Designing a minibinder against Fulvivirga cytidine deaminase

The binder covered a patch of Fulvivirga cytidine deaminase where a helical stretch near the N-terminus lies beside two strands and the turn joining them. Proline, tyrosine and leucine side chains offer nonpolar surface there, flanked by charged groups and exposed backbone.

Target sequence: MEGFNTYTNEGTLDPYFLKLINRARSVTNSSYSPYSNYRVGAALLLENGQILTGSNQENASYPAGLCAERVALFYAASSYPDQVIKAVAVVARSARETEFKPVSPCGICRQVVLEYEMKQGVPIQLIFQTQDKQWIITKNSRVLLPFCFDRDNL

Starting binder, 76 residues: GGSSAEDARNKAAMRYYMAQALRYNQQYKASGRRDKRAYQRMERYQDQLFSVILKSGLYDSEEYLQSKALYYKYFQ

Co-folded model of the target and the binder:
């Protein structure tokens, strides 16, 4: 029981996941990444069919920056606190290139998605591409953080 | 398979939202992609279609499978 599915071709995905990936790709254009030159886009699929997006926003003081996923997640939680988040897709490219590169959620973003999964009580699927260009869709966010820190540790 | 009245209602909604999304996509394309209202209506009907699917879970329905096929044909 792997907790995720692997897809070699995005053309076989359900349309809402394909649309989600494409919205994540599009939002990389609004990335503010002058220090890394690495543009990241994230898209959230809400149960009402709406898609919310975010792009990475860097800062000369690096701790003041936000990754794409956190930009989108914090906005969704603040603006739509009662909406169920179904999935989060993340994509990346070099600022100098149009071709997208594999990326997976970083540890901080895995923890943030898990917090909202626990809050809503409904799985959040994570969508990202591996180095061998396969798409991963997890069954929930806990798959990427199985021995997690949560409110039961407080 | 057999469906409840709720499943029948959801399937009818899928057919309706799919048809409307296609209608406004055609209108948008016919305008040379300049009709912003048609584009916004197309997007709203897509959102409504996806909402019905995500809430109902009718992933094996003929209506969803047709919607998937039409999405790849006309919206990608």
């Amino acid at each position: 029981m792997e907790g995720f599915n692997t897809y070699t071709n995005e053309g076989t995905l359900d349309p809402y996941f394909l649309k989600l990936i494409n919205r994540a790709r599009s939002v990389t254009n609004s990335s503010y990444s002058p220090y890394s030159n690495y543009r990241v886009g994230a898209a959230l699929l809400l149960e009402n069919g709406q898609i919310l997006t975010g792009s990475n926003q860097e800062n000369a003081s690096y701790p003041a920056g936000l990754c794409a996923e956190r930009v989108a997640l914090f906005y969704a939680a603040s603006s739509y606190p009662d909406q169920v988040i179904k999935a989060v897709a993340v994509v990346a490219r070099s600022a100098r290139e149009t071709e997208f590169k594999p990326v997976s959620p970083c540890g901080i973003c895995r923890q943030v998605v898990l917090e909202y999964e626990m809050k809503q009580g409904v799985p959040i699927q994570l969508i990202f591409q591996t180095q061998d260009k396969q798409w991963i869709i997890t069954k929930n966010s806990r798959v990427l953080l199985p021995f997690c820190f949560d409110r039961d540790n407080l | 398979g057999g469906s409840s009245a709720e499943d029948a209602r959801n399937k009818a909604a899928m057919r309706y939202y799919m048809a409307q999304a296609l209608r406004y996509n055609q209108q948008y394309k016919a305008s040379g992609r300049r009709d912003k209202r048609a584009y916004q209506r197309m997007e709203r009907y897509q959102d409504q279609l996806f909402s019905v699917i995500l809430k109902s879970g009718l992933y094996d329905s003929e209506e969803y499978l047709q919607s998937k096929a039409l999405y790849y044909k006309y919206f990608q």

Every structure and outcome here came from computational prediction, and none was measured in an experiment.

At the start, the binder's second helix laid Phe50 and Leu54 against target Tyr16, while its Glu43, Gln46 and Asp47 gathered around target Lys19. Its third helix brought Tyr64, Lys68, Tyr71 and Tyr72 to the target's N-terminal stretch. Each variant was made from the incumbent, the best design so far, and only improvements were carried forward.

1. The Glu43→Lys + Ser51→Asn + Tyr64→Arg variant's predicted grip was far looser than the starting design's. Binder Glu43 had formed a salt bridge with target Lys19, Ser51 had touched target Asn48, and Tyr64 had covered target Asp14, Pro15 and Tyr16. No reliable pose emerged. Facing lysine with lysine and removing an aromatic ring were both plausible causes.

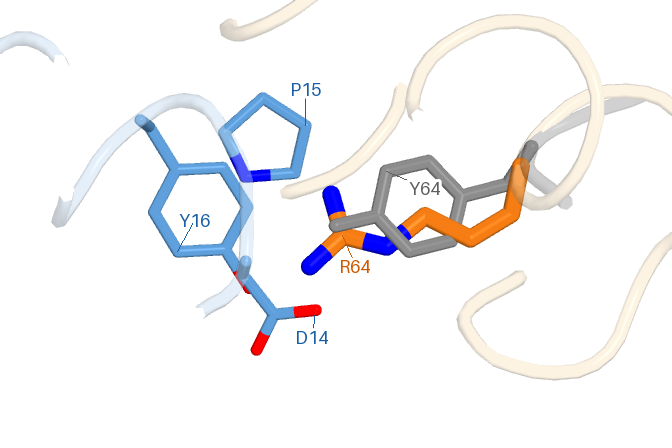
Tyr64→Arg is overlaid on the earlier pose near target Asp14, Pro15 and Tyr16, with the old side chain gray, the new one orange and target residues blue. Only one of the repeated predictions is pictured each time, with dashes for its possible hydrogen bonds; only those that persist from model to model count as bonds in the text.

2. The Phe50→Lys variant was predicted to associate far less readily than the incumbent. The ring had rested on target Pro15 and Tyr16, and without it the binder could not be placed with confidence. This single change suggested that the site suits a hydrophobic group, since burying a charge is costly.

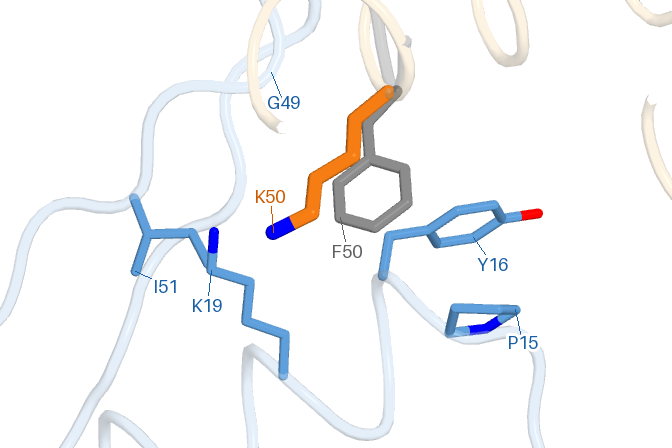
Phe50→Lys is overlaid on the earlier pose near target Pro15, Tyr16 and Lys19.

3. After Ser51→Asp + Tyr64→Leu + Tyr72→His, the binder was expected to bind much more loosely. Its Ser51 had touched target Asn48, Tyr64 had hydrogen-bonded to target Asp14, and Tyr72 to the backbone of target Glu10 and Leu13. The new arrangement was uncertain, and no mutation could be blamed alone.

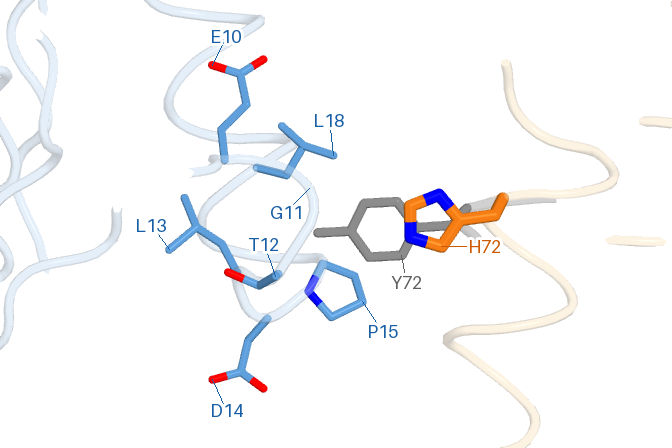
Tyr72→His is overlaid on the earlier pose near target Glu10, Gly11, Leu13 and Leu18.

4. The Asn10→Ala + Asp47→Asn variant was predicted to bind more avidly and became the incumbent. Binder position 10, in the first helix, made no steady target contact either way. Binder Asn47 stayed against target Gly49 but gave up the salt bridge to target Lys19, which thus seemed dispensable. Binder Ser51 and Tyr72 gained hydrogen bonds to the backbone of target Glu47 and Gly11, respectively, although some packing was lost elsewhere. Neither mutation was tested alone.

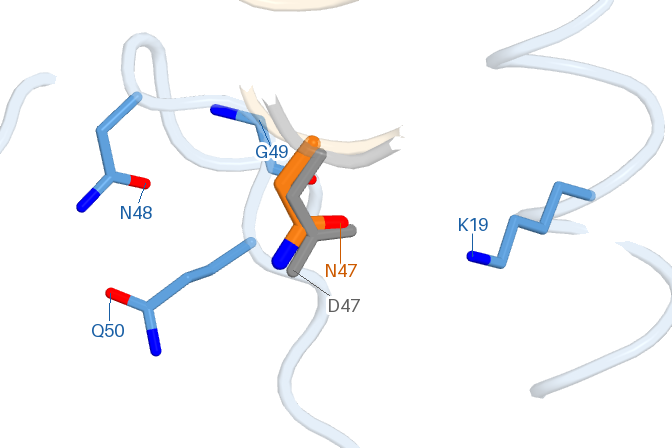
Asp47→Asn is shown with target Lys19, Asn48, Gly49 and Gln50.

5. Gln46→Leu + Asn47→Glu + Leu54→Ala was a large loss for predicted binding, leaving no dependable pose. Leucine could not replace binder Gln46's hydrogen bond to target Lys19, glutamate put a charge where the binder had met target Gly49, and alanine removed most of a side chain that had reached target Tyr16, Leu45 and Lys86. Any of these might have contributed.

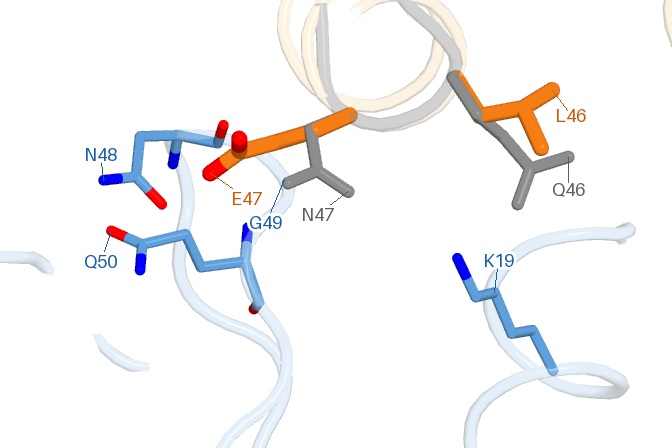
Asn47→Glu + Gln46→Leu is overlaid on the earlier pose near target Lys19, Asn48 and Gly49.

6. The Ile53→Val + Leu54→Phe variant's modelled grip was looser than before. Binder position 53 lost its faint contact with target Tyr16, while Phe54 kept leucine's partners and added target Glu47. Neighbouring contacts shifted both ways, and binder Tyr72 lost its hydrogen bond to target Gly11. The bulkier ring may have disturbed the fit, though valine could have shared the blame.

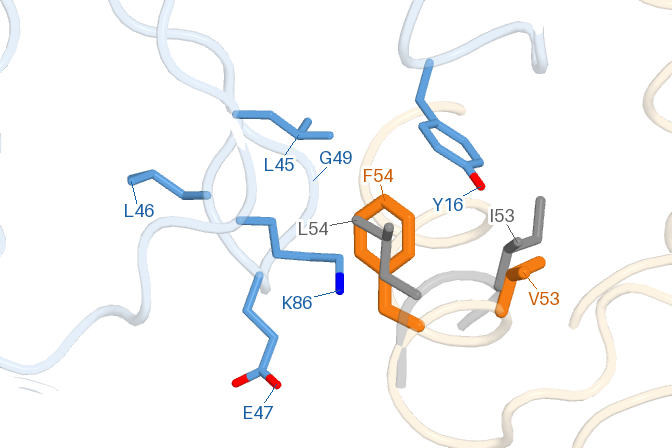
Ile53→Val + Leu54→Phe is shown with target Tyr16, Leu45, Glu47 and Lys86.

7. After Met14→Leu, the binder was expected to bind tighter, and the mutation was kept. Neither side chain, in the first helix, made steady contact with the target. Binder Tyr59 now met target Tyr16, and binder Tyr64 shifted its packing from target Pro15 to Asp14. An adjustment within the binder's fold was possible, but the contacts gave no direct explanation.

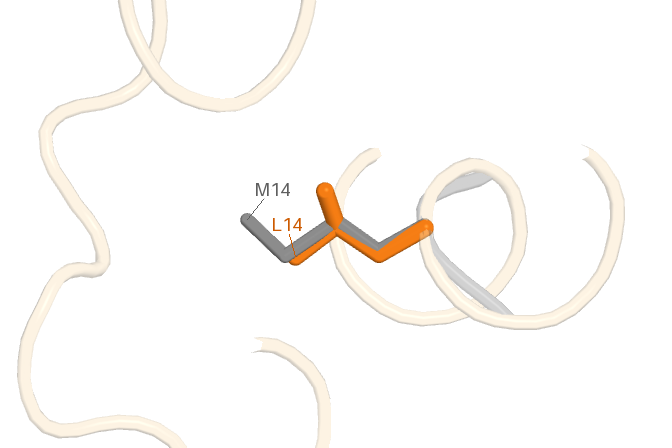
Met14→Leu is shown with no target residue near enough to draw.

8. The Ser51→Asn + Leu54→Asn variant was predicted to bind far less avidly than the incumbent. Binder Ser51 had hydrogen-bonded to the backbone of target Glu47, and Leu54 had nestled among target Tyr16, Leu45, Glu47 and Lys86. No trustworthy complex resulted. A polar amide probably suited the leucine's niche poorly, though the serine's replacement may also have mattered.

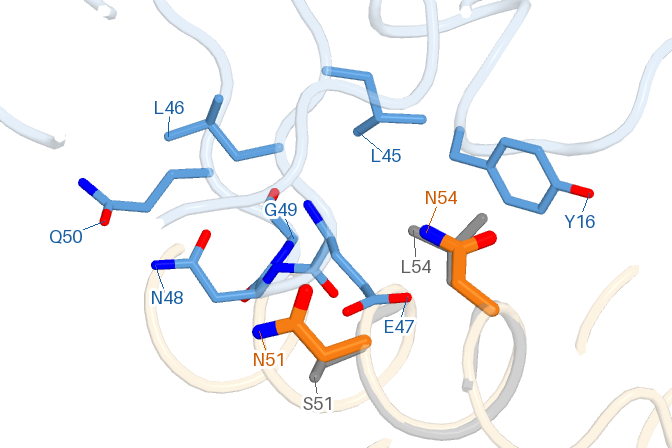
Ser51→Asn + Leu54→Asn is overlaid on the earlier pose near target Tyr16, Leu45, Glu47 and Asn48.

9. Ile53→Trp was a large loss for computed binding. Isoleucine had leaned on target Tyr16, and tryptophan reached both it and target Pro15. New polar contacts even appeared elsewhere, while binder Tyr64 stopped packing against target Asp14. These contacts did not explain the loss, a reminder that touching more of the target need not improve a design.

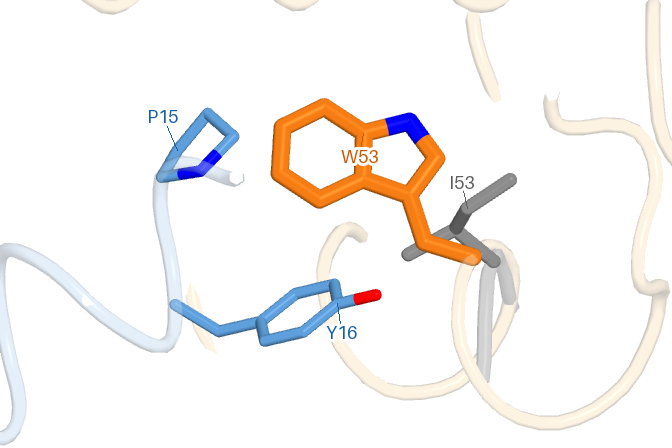
Ile53→Trp is shown with target Pro15 and Tyr16.

10. The Phe50→Met + Tyr72→Phe variant's predicted grip was much looser, and its placement was unresolved. Binder Phe50 had spanned target Pro15, Tyr16 and Lys19, while Tyr72 had hydrogen-bonded to the target backbone at Glu10, Gly11 and Leu13. Both swaps looked conservative, but one removed a flat ring and the other a hydroxyl, and either could have been costly.

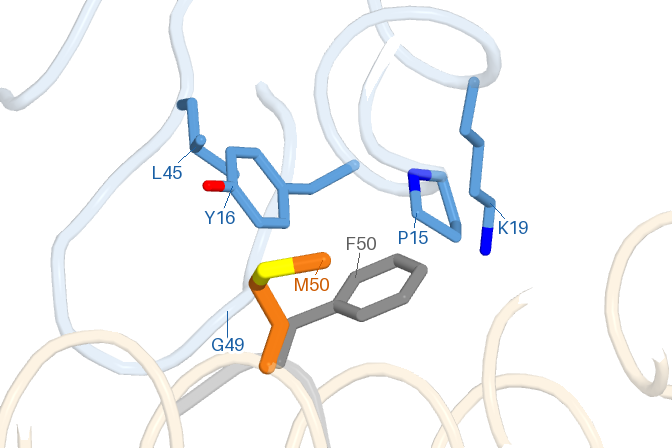
Phe50→Met is overlaid on the earlier pose near target Pro15, Tyr16 and Lys19.

11. The Gln46→Gly + Leu54→Lys + Tyr72→Val variant was computed to associate far less readily, with no convincing pose. It removed side chains that had hydrogen-bonded to target Lys19 and the target backbone, and put a charge where leucine had met target Tyr16 and Leu45. Glycine also tends to destabilize helices, so several explanations remained open.

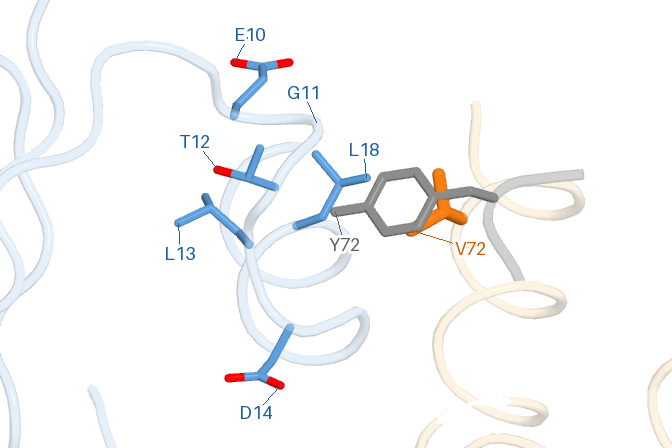
Tyr72→Val is overlaid on the earlier pose near target Glu10, Gly11, Leu13 and Leu18.

12. After Leu54→Ile + Tyr71→Arg, the binder was expected to bind far more loosely and could not be reliably positioned. Isoleucine branches closer to the backbone than leucine and may have fitted poorly against target Tyr16 and Leu45. Equally, arginine replaced a ring that had rested on target Pro15.

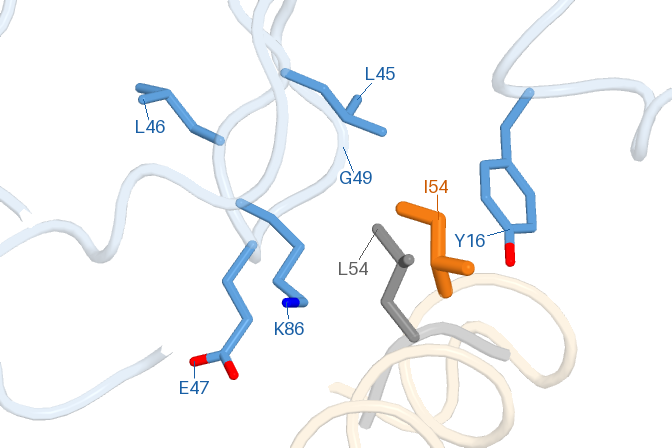
Leu54→Ile is overlaid on the earlier pose near target Tyr16, Leu45, Glu47 and Lys86.

13. The Lys29→Leu + Gln46→Glu + Tyr72→His variant was predicted to bind more avidly and became the incumbent. Binder position 29, in the first helix, had no steady target contact. Binder Glu46 formed a salt bridge with target Lys19 in place of a hydrogen bond, as binder Glu43 lost its own bridge. Binder His72 kept hydrogen bonds to the target backbone at Gly11 and Leu13, though not Glu10. Credit could not be divided, but histidine's acceptability here cast suspicion on its companions in variant 3.

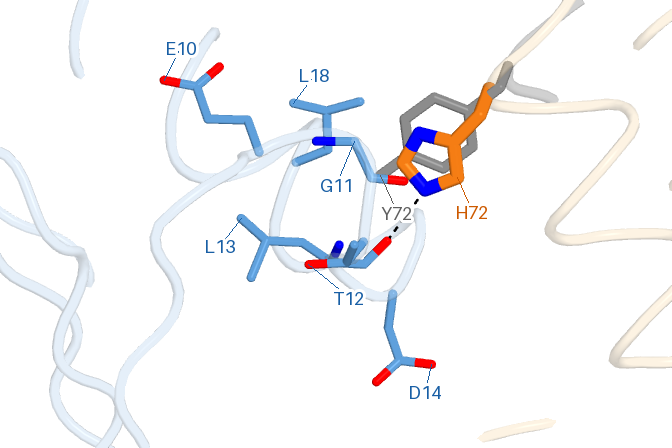
Tyr72→His is shown with target Glu10, Gly11, Leu13 and Leu18.

14. Asn47→Gln + Leu49→Phe was a gain for predicted binding, and both mutations were kept. The longer binder Gln47 hydrogen-bonded to the backbone of target Asn48 and touched target Gln50 as well as Gly49. Binder Phe49 reached target Pro15, where leucine had made no steady contact, and binder Glu43 regained its bridge to target Lys19. Added reach at either position could have helped.

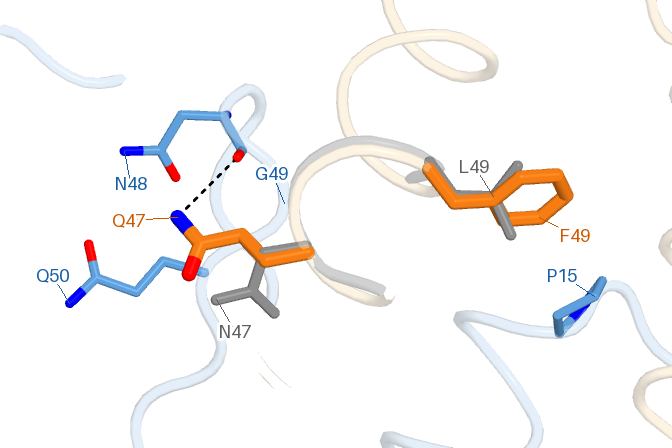
Asn47→Gln + Leu49→Phe is shown with target Pro15, Asn48, Gly49 and Gln50.

15. The Gln47→Glu + Ser51→Glu + Ile53→Ala variant's modelled grip was far looser, with no clear pose. Binder Gln47 and Ser51 had lain against the target's turn around Asn48, and Ile53 against target Tyr16. Repulsion between the new acids and target Glu47 was one possibility, and lost nonpolar packing another.

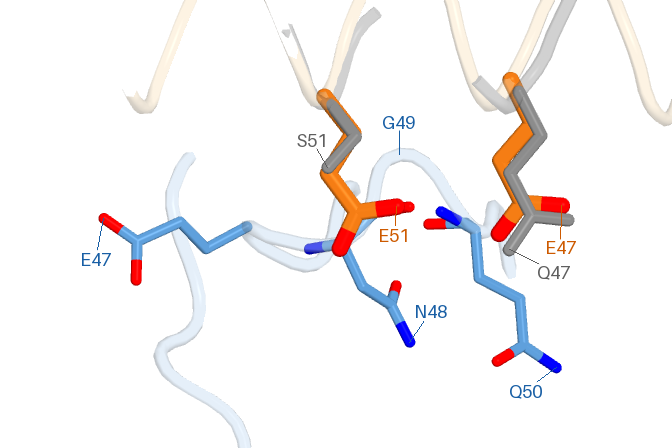
Gln47→Glu + Ser51→Glu is overlaid on the earlier pose near target Glu47, Asn48, Gly49 and Gln50.

16. The Leu54→Ala variant was predicted to associate far less readily than the incumbent. Alanine lost target Tyr16 and Leu45 and only grazed target Glu47 and Lys86. Binder Gln47 and Tyr59 also lost their hydrogen bonds to the target. This isolated change suggested that leucine both filled its niche and steadied its neighbours.

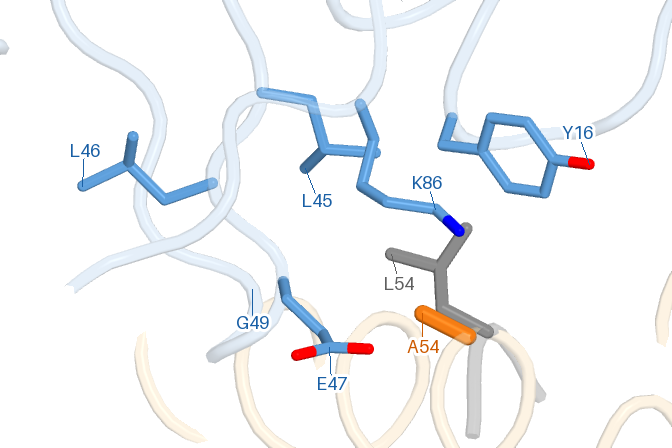
Leu54→Ala is shown with target Tyr16, Leu45, Glu47 and Lys86.

The best design was variant 14, with a confidently modelled interface and far better predicted binding than the start. It carried Asn10→Ala + Met14→Leu + Lys29→Leu + Gln46→Glu + Asp47→Gln + Leu49→Phe + Tyr72→His.

Final binder: GGSSAEDARAKAALRYYMAQALRYNQQYLASGRRDKRAYQRMERYEQQFFSVILKSGLYDSEEYLQSKALYHKYFQ

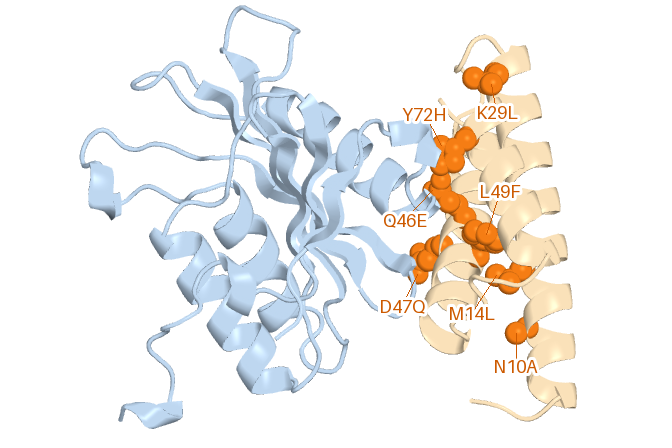
The whole final complex is shown with the target pale blue, the binder pale orange and side chains that differ from the start as orange spheres.

The predictions favored a closely fitted hydrophobic centre over target Pro15, Tyr16 and Leu45. Single mutations made the clearest case for binder Phe50, Ile53 and Leu54, and against charge at 50, great bulk at 53 or truncation at 54. Every variant that replaced Leu54 fared worse.

Around that centre, the evidence came from combined mutations and was less certain. The favored binder had acids at 43 and 46 facing target Lys19, a neutral amide at 47 and a small serine at 51 against the target's turn, aromatic rings at 49, 64 and 71 around target Pro15, and a hydrogen-bonding ring at 72 beside the target backbone. Variants with glutamate at binder position 47, larger residues at 51 or nonpolar residues at 72 were disfavored. Away from the interface, the predictions also preferred leucine to methionine at binder position 14.